# Mutational analysis of a nanobody designed against a YCII-related domain

The target is a YCII-related domain-containing protein from Actinomycetes.

Target sequence: MSVGIFIHWKFKVVSDDELFKHADLLTEALLEQERCTPEVKDSAVSADRGGAVVEIELSVEAASEDEALAVGQSAVRAALHASGWGTPQWPTHNEMRSLLPTDLETTPLGHP

Starting nanobody, numbered sequentially along the chain: QVQLQESGGGLVQAGGSLRLSCAASGRTLSRLFIGWFRQAPGTEREFVAAIRWRSGRTYYADSVKGRFTISIDKAKNTVYLQMNSLKPEDTAVYYCAAARVNSRYGGYDYWGQGTQVTVSS

Folding the sequences together gives this model.
């Protein structure tokens, strides 16, 4: 079990004065996912008010790319839900069903 | 409450190299992106590079990719910007900045005072 999969998601959002506060809540929710699911690592959130986007990055250690994607998608879905994605406080497109990543990079992890 | 202090700016000839340092202090540095922005007179502030404290993952503007390297020394709480193959277009005041959420277009929460880099022909 030694494959690290870096996964990137980009989401179109309604950009307003609260964008970075919402991104901060998402950051905390992802850190909780790292605690609960140790295979999930190195989460990061980026936000761009001008482009009206939020980006999520993380890595998953798994036996395969498909397994890593499934674990990563589950973690992101939980974090988006916990941070209020799709509520009146954080209006977004309704994209939680698919959670299709915008980029995947397979990176060999060091072997013990 | 994060404090940032830049150093290492100066005058250098085109093709030369310079290393900027950003000493960071404060609580919860592990949750931050630390990065560099630059601004030349009459222009808007421009993203240069950032590093995620926890992971070491790096992010670069296209204009500096391959020439600049951002790195971190966690023991010294210091982020470095190694600038190689400098061009006159790199002349600017370079600011260290920090944020919990990365942004390539501004939106960083903490800023240093800036250090001048001048690249002569």
């Amino acid at each position: 079990m030694s494959v690290g999969i870096f996964i990137h998601w980009k989401f179109k959002v309604v950009s307003d004065d609260e964008l970075f506060k919402h991104a901060d809540l998402l950051t905390e929710a992802l850190l909780e996912q790292e605690r609960c699911t140790p295979e999930v690592k190195d989460s990061a959130v980026s936000a761009d008010r001008g482009g009206a986007v939020v980006e999520i990055e993380l890595s998953v250690e798994a036996a395969s790319e498909d397994e890593a994607l499934a674990v990563g998608q589950s973690a992101v879905r939980a974090a988006l839900h916990a941070s209020g994605w799709g509520t009146p406080q954080w209006p977004t497109h309704n994209e939680m069903r698919s959670l299709l990543p915008t980029d995947l990079e397979t990176t060999p992890l060091g072997h013990p | 409450q994060v404090q940032l202090q830049e150093s290492g700016g100066g005058l250098v000839q085109a093709g030369g190299s310079l290393r900027l340092s950003c000493a960071a202090s404060g609580r919860t540095l592990s949750r931050l992106f630390i990065g560099w922005f630059r601004q030349a007179p009459g222009t808007e502030r421009e993203f240069v590079a950032a590093i995620r404290w926890r992971s070491g993952r790096t992010y670069y503007a296209d204009s500096v990719k391959g020439r600049f390297t951002i790195s971190i020394d966690k023991a010294k709480n210091t982020v470095y910007l190694q600038m190689n193959s400098l061009k006159p277009e790199d002349t600017a005041v370079y600011y260290c900045a920090a944020a919990r959420v990365n942004s390539r277009y501004g939106g960083y929460d903490y800023w240093g005072q800036g250090t001048q880099v001048t690249v002569s022909s």

All structures and all effects on binding are computed, resting on a model's assessment of the interface rather than on measurement.

Step 1. Variant F33M with Y105P shows a large predicted loss in affinity against the starting design, the first incumbent. Binder Phe33 (CDR1) rests on target strand residue Ala44, and binder Tyr105 (CDR3) on target Asp48. The variant cannot be placed reliably. Both aromatic rings disappear and proline restricts the loop backbone, so either mutation could be responsible.

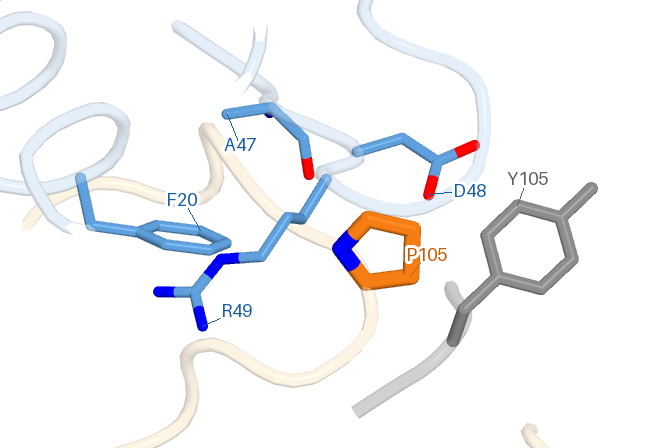
Y105P overlaid on the earlier pose near target Phe20, Asp48 and Arg49, with the old side chain gray, the new one orange and target residues blue. Each close-up shows one of several predicted models, with close polar atoms joined by dashes; only those that persist from model to model count as bonds in the text.

Step 2. If we introduce V101F and G107R into CDR3, we see looser predicted binding. Binder Val101 sits between target helix residues Phe20 and Ala23 and strand residues Val45 and Ser46, while binder Gly107 only grazes Phe20. No dependable pose emerges. Phenylalanine may overfill the valine site, or arginine may crowd the loop.

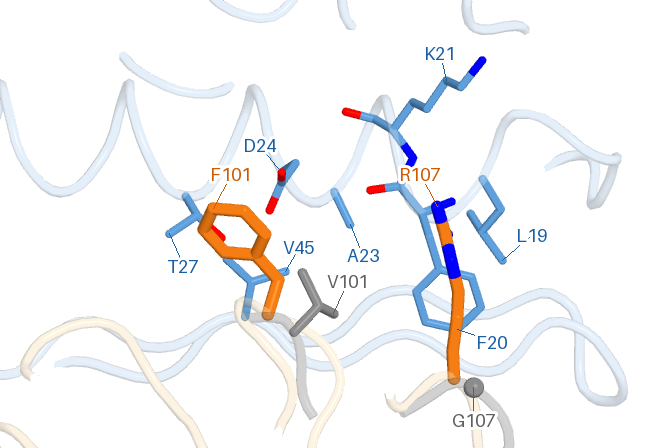
V101F and G107R overlaid on the earlier pose near target Phe20, Ala23, Asp24 and Val45.

Step 3. R104Y, applied to CDR3, yields a much looser binder in the model. Binder Arg104 has no persistent contact with the target, yet the tyrosine variant has no well-defined binding position. The contacts do not explain this result, and the starting design remains the incumbent.

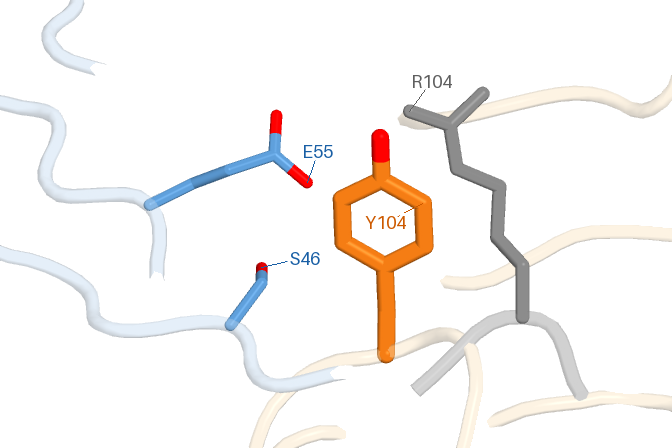
R104Y overlaid on the earlier pose near target Ser46 and Glu55.

Step 4. Variant R52Y with R54S, both in CDR2, shows a predicted gain in affinity and becomes the incumbent. Binder Tyr52 keeps the arginine's hydrogen bond to the backbone of target Ser43 and its packing on Ala44, and now also lies against Ser43. Binder Ser54 gives up a salt bridge to target Glu34 and just brushes Asp42. A rigid ring may cover this loop-to-strand junction better than a flexible arginine, although the two mutations are not tested separately.

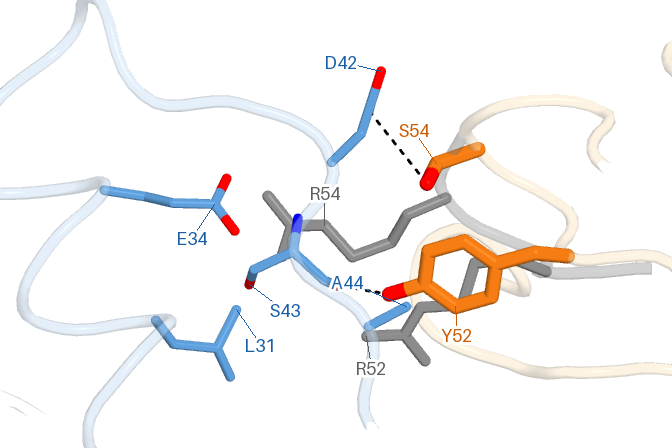
R52Y and R54S with target Glu34, Asp42, Ser43 and Ala44.

Step 5. If we introduce Y105S, we see far looser predicted binding. Binder Tyr105 lies against target Asp48, and with serine in its place the model finds no trustworthy arrangement. Serine keeps a hydroxyl but lacks the ring, which suggests that the reach and broad surface of tyrosine matter here.

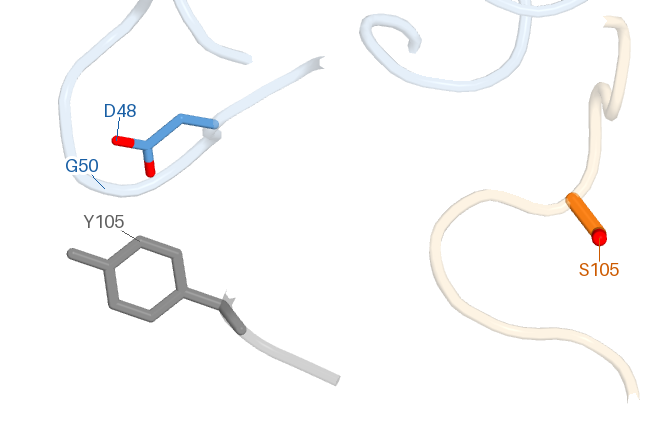
Y105S overlaid on the earlier pose near target Asp48 and Gly50.

Step 6. V101H yields a binder expected to be much looser than the incumbent. Binder Val101 nestles among target Phe20, Ala23, Val45, Ser46 and Ala47. Histidine exchanges all this packing for a hydrogen bond to target Asp24. The largely nonpolar site between helix and strand appears to suit a compact hydrophobic group better than a polar ring.

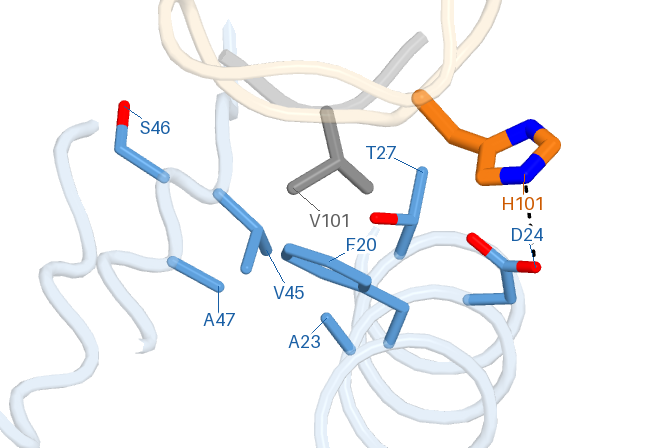
V101H with target Phe20, Ala23, Asp24 and Val45 to Ala47.

Step 7. Variant R31Y with S54K shows a predicted loss in affinity. In CDR1, binder Arg31 packs on target helix residue Leu31 and forms a salt bridge with Glu34; tyrosine keeps only the packing. Binder Lys54 takes up a bridge to Glu34 in place of serine's light contact with Asp42, and binder Phe33 loses its contact with target Val45. Supplying the charge from CDR2 apparently does not compensate for the other changes.

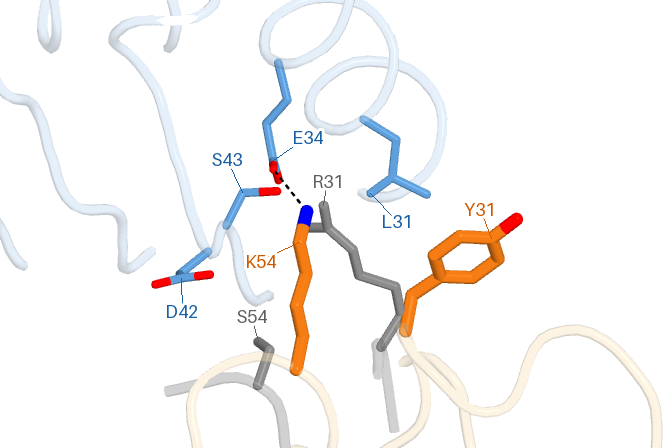
R31Y and S54K with target Leu31, Glu34 and Asp42.

Step 8. If we introduce R100K and V101S, we see much looser predicted binding. In the incumbent, binder Arg100 (CDR3) forms salt bridges with target helix residues Asp24 and Glu28, beside the nonpolar site of Val101. The variant's pose is uncertain. Lysine may span the two carboxylates less well than arginine, and serine removes hydrophobic surface; either could account for the loss.

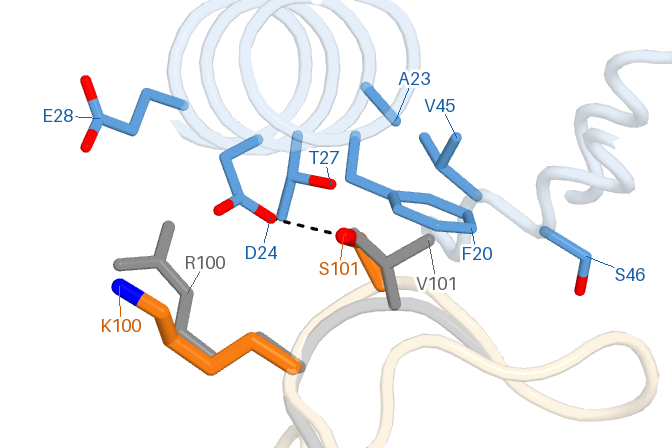
R100K and V101S with target Phe20, Ala23, Asp24, Glu28 and Val45.

Step 9. N102D yields a far looser binder by prediction. Binder Asn102 (CDR3) pairs backbone to backbone with target strand residues Val45 and Ala47 and packs on Ser46. The aspartate variant has no settled pose. Because the two side chains are nearly the same size, the likely cause is the negative charge, placed close to an already acidic surface.

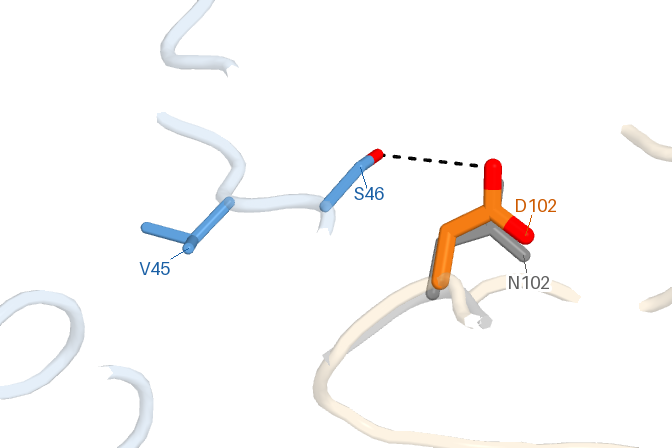
N102D with target Val45 and Ser46.

Step 10. Variant R31Y with R57M shows a large computed loss in affinity. Binder Arg57 (CDR2) packs on target Phe6 and forms a salt bridge with Glu105, much as binder Arg31 engages target Leu31 and Glu34. The variant cannot be positioned with confidence. Both replacements offer nonpolar surface but no charge, suggesting that packing alone is insufficient in at least one of these sites.

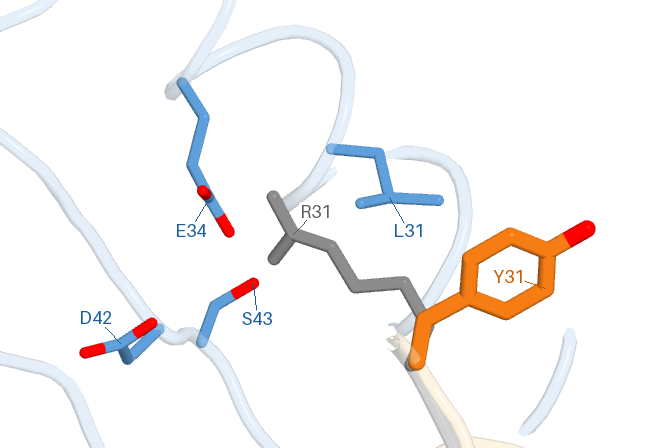
R31Y overlaid on the earlier pose near target Leu31 and Glu34.

Step 11. If we introduce G106D, we see tighter predicted binding, and the mutation joins R52Y and R54S in the incumbent. Binder Gly106 (CDR3) has no lasting target contact, whereas aspartate forms a salt bridge with target Arg49. The gain plausibly comes from giving an unused position a charge that complements a basic spot on this mostly acidic face.

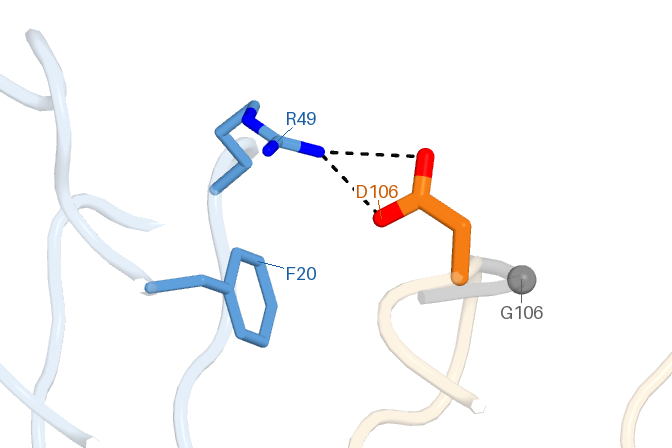
G106D with target Phe20 and Arg49.

Step 12. F33W with N102Y yields a much looser modelled binder. Binder Phe33 packs on target Ala44 and Val45, which tryptophan only skims. Binder Tyr102 retains asparagine's backbone pairing and its contact with target Ser46. Elsewhere, binder Arg57 switches from target Glu105 to Glu57, and binder Tyr59 stops packing on Glu57. The added bulk may shift how the nanobody sits on the sheet.

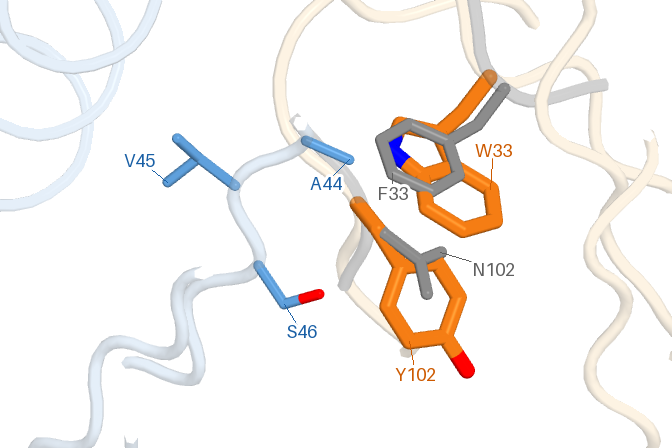
F33W and N102Y with target Ala44, Val45 and Ser46.

Step 13. Variant F33I with S54W shows a large predicted loss in affinity. In the incumbent, binder Ser54 hydrogen bonds to target loop residue Asp42, and binder Phe33 covers target Ala44 and Val45. No credible pose results. Isoleucine may fall short of the strand, or tryptophan may be too large beside the loop.

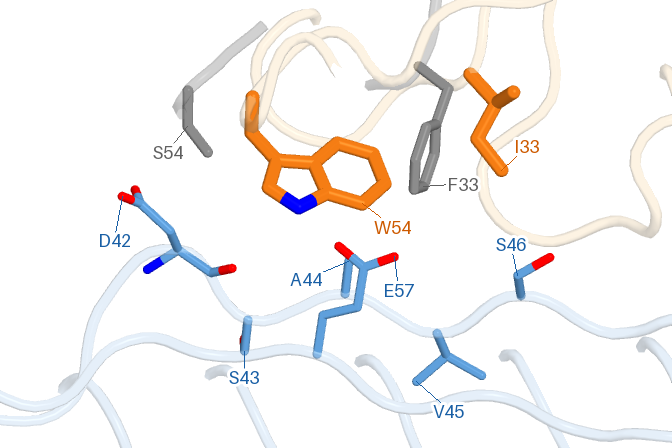
F33I and S54W with target Asp42 to Ser46.

Step 14. If we introduce R57W and N102H, we see far looser computed binding. Binder Trp57 still packs on target Phe6 but cannot replace arginine's salt bridge to Glu105. Binder His102 preserves the backbone bonds to target Val45 and Ala47 and the packing on Ser46. The lost bridge is the visible difference, although a poorer fit of histidine cannot be excluded.

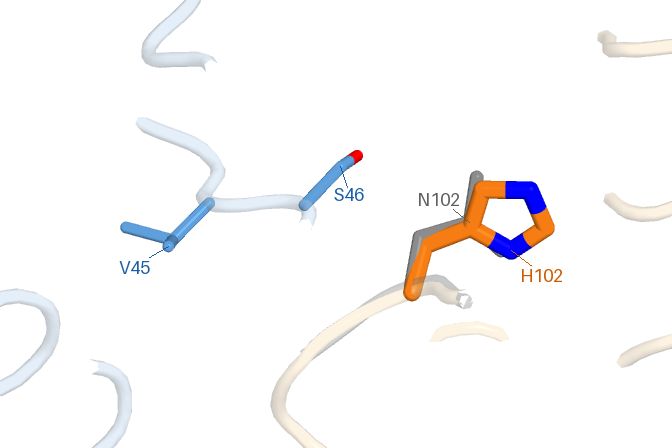
N102H with target Val45 and Ser46.

Step 15. S103D yields a binder predicted to be much looser. Binder Ser103 (CDR3) packs on target Phe20 and hydrogen bonds to the backbone of Ala47. Aspartate keeps the packing but not the bond, and a new contact between binder Tyr105 and target Arg49 does not make up the deficit. A carboxylate is probably costly to shield from water against an aromatic ring.

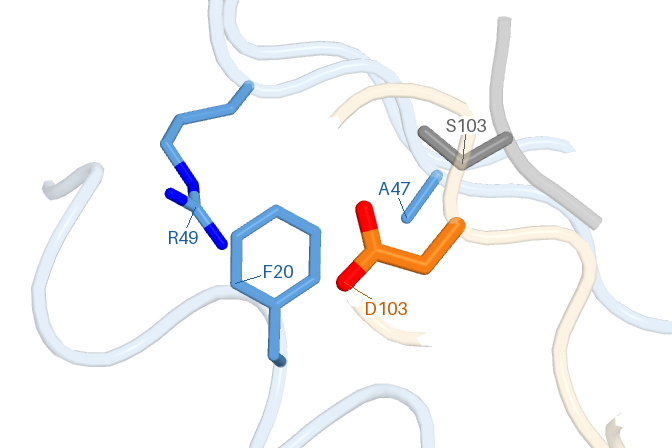
S103D with target Phe20, Ala47 and Arg49.

Step 16. Variant R31K with Y52W shows a large predicted loss in affinity. Binder Lys31 keeps the packing on target Leu31 and makes a bridge to Glu34 that Arg31 lacks in this incumbent's model; binder Arg100 also gains packing on target Glu28. Binder Trp52 still covers target Ser43 and Ala44 but loses tyrosine's hydrogen bond to the Ser43 backbone. That bond may outweigh the additions, though neither mutation is isolated.

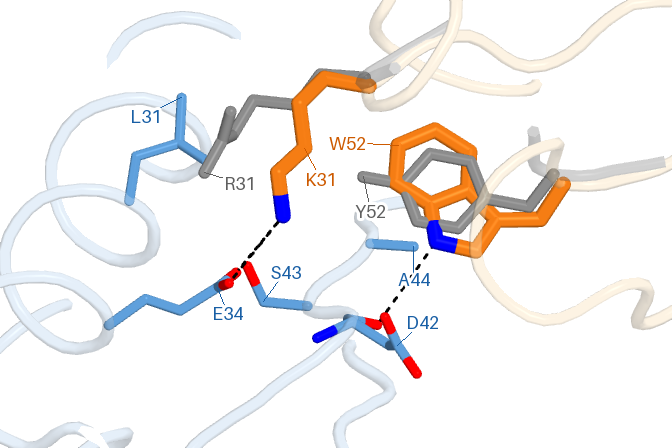
R31K and Y52W with target Leu31, Glu34, Ser43 and Ala44.

Step 17. If we introduce S103T, we see tighter predicted binding, and this variant becomes the incumbent. Binder Thr103 stays on target Phe20 but, like aspartate, lacks the bond to Ala47, so that bond appears dispensable. Binder Arg104 gains a salt bridge to target Glu55, while binder Val101 loses contact with Phe20 and binder Asp106 loses its bridge to Arg49. The contacts are mixed, but threonine's extra methyl group may suit the ring and reseat the loop.

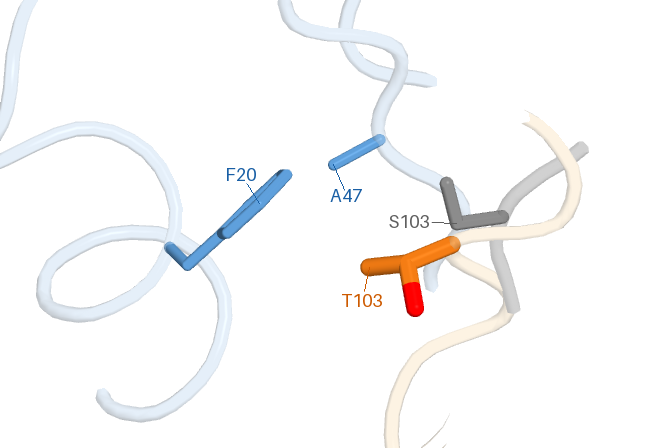
S103T with target Phe20 and Ala47.

Step 18. D106W yields a far looser binder in the model. Binder Asp106 now packs on target Phe20 and hydrogen bonds to the Arg49 backbone, despite lying near the like charge of Asp48. Tryptophan only packs on Arg49. Binder Ser55 and Tyr105 lose their contacts with target Asp42 and Asp48, respectively, while binder Arg57 gains a bridge to target Glu57. The large ring seems to disturb the interface well beyond its own position.

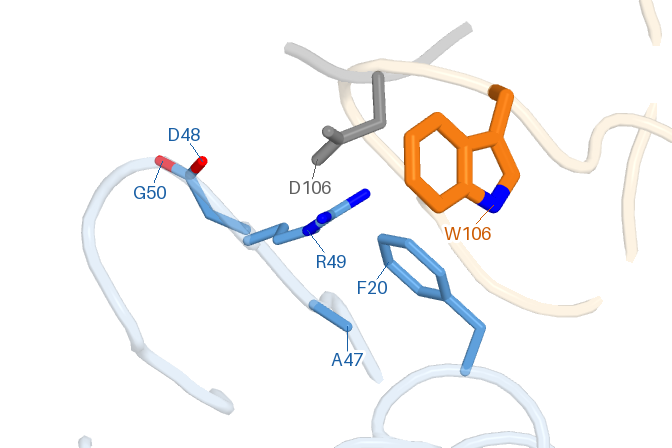
D106W with target Phe20, Asp48 and Arg49.

Step 19. Variant R104Y, made this time on the current incumbent, shows a predicted loss in affinity. Tyrosine replaces the salt bridge to target Glu55 with a hydrogen bond and packs on Ser46 and Asp48. Binder Tyr105 loses its contact with Asp48, and binder Asp106 moves away from Asp48 but loses its bond to the Arg49 backbone. Together with step 3, this suggests that arginine helps through overall charge or loop shape even without a steady bridge.

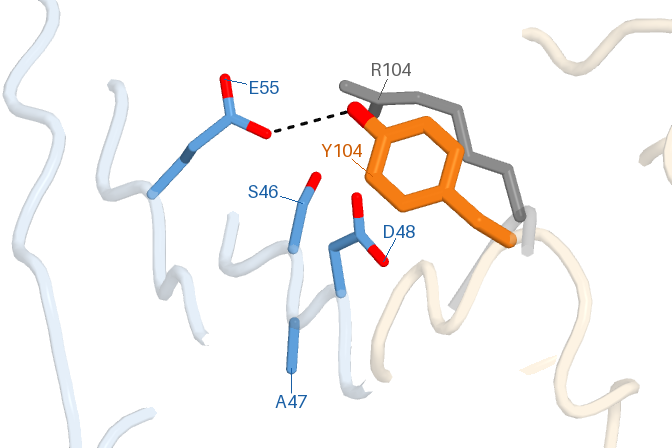
R104Y with target Ser46, Asp48 and Glu55.

The best design overall is the incumbent from step 17, carrying R52Y, R54S, S103T and G106D. Its interface is modelled with confidence, and it is predicted to bind far better than the starting nanobody.

Final sequence: QVQLQESGGGLVQAGGSLRLSCAASGRTLSRLFIGWFRQAPGTEREFVAAIYWSSGRTYYADSVKGRFTISIDKAKNTVYLQMNSLKPEDTAVYYCAAARVNTRYDGYDYWGQGTQVTVSS

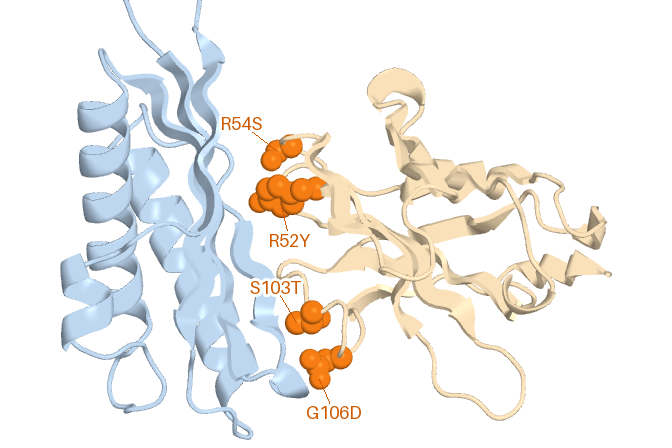
The final complex, with the target pale blue, the binder pale orange and side chains that differ from the start as orange spheres.

The predictions favor a binder whose CDR3 pairs with the target strand at Val45 and Ala47 through a neutral Asn102. On either side, they favor a compact hydrophobic residue at binder position 101, against target Ala23 and Val45, and threonine at 103, against target Phe20. Binder Tyr105 on target Asp48 and binder Phe33 on target Ala44 appear worth keeping, though Phe33 is only changed alongside other residues. Near the target's Asp42 and Ser43 loop, the favored combination is tyrosine at binder position 52, bonding to the backbone, and a small serine at 54.

Around this core, the predictions favor arginines facing the target's acids: binder Arg31 with Glu34, Arg57 with Glu105, Arg100 with Asp24 and Glu28, and Arg104 with Glu55. Binder Tyr59 adds a hydrogen bond to target Glu57. Negative charge is favored at binder position 106, near target Arg49, but disfavored at 102 and 103. The other changes to avoid are a polar residue at 101, loss of the ring at 105, and bulky aromatics in place of the small or charged residues along the interface.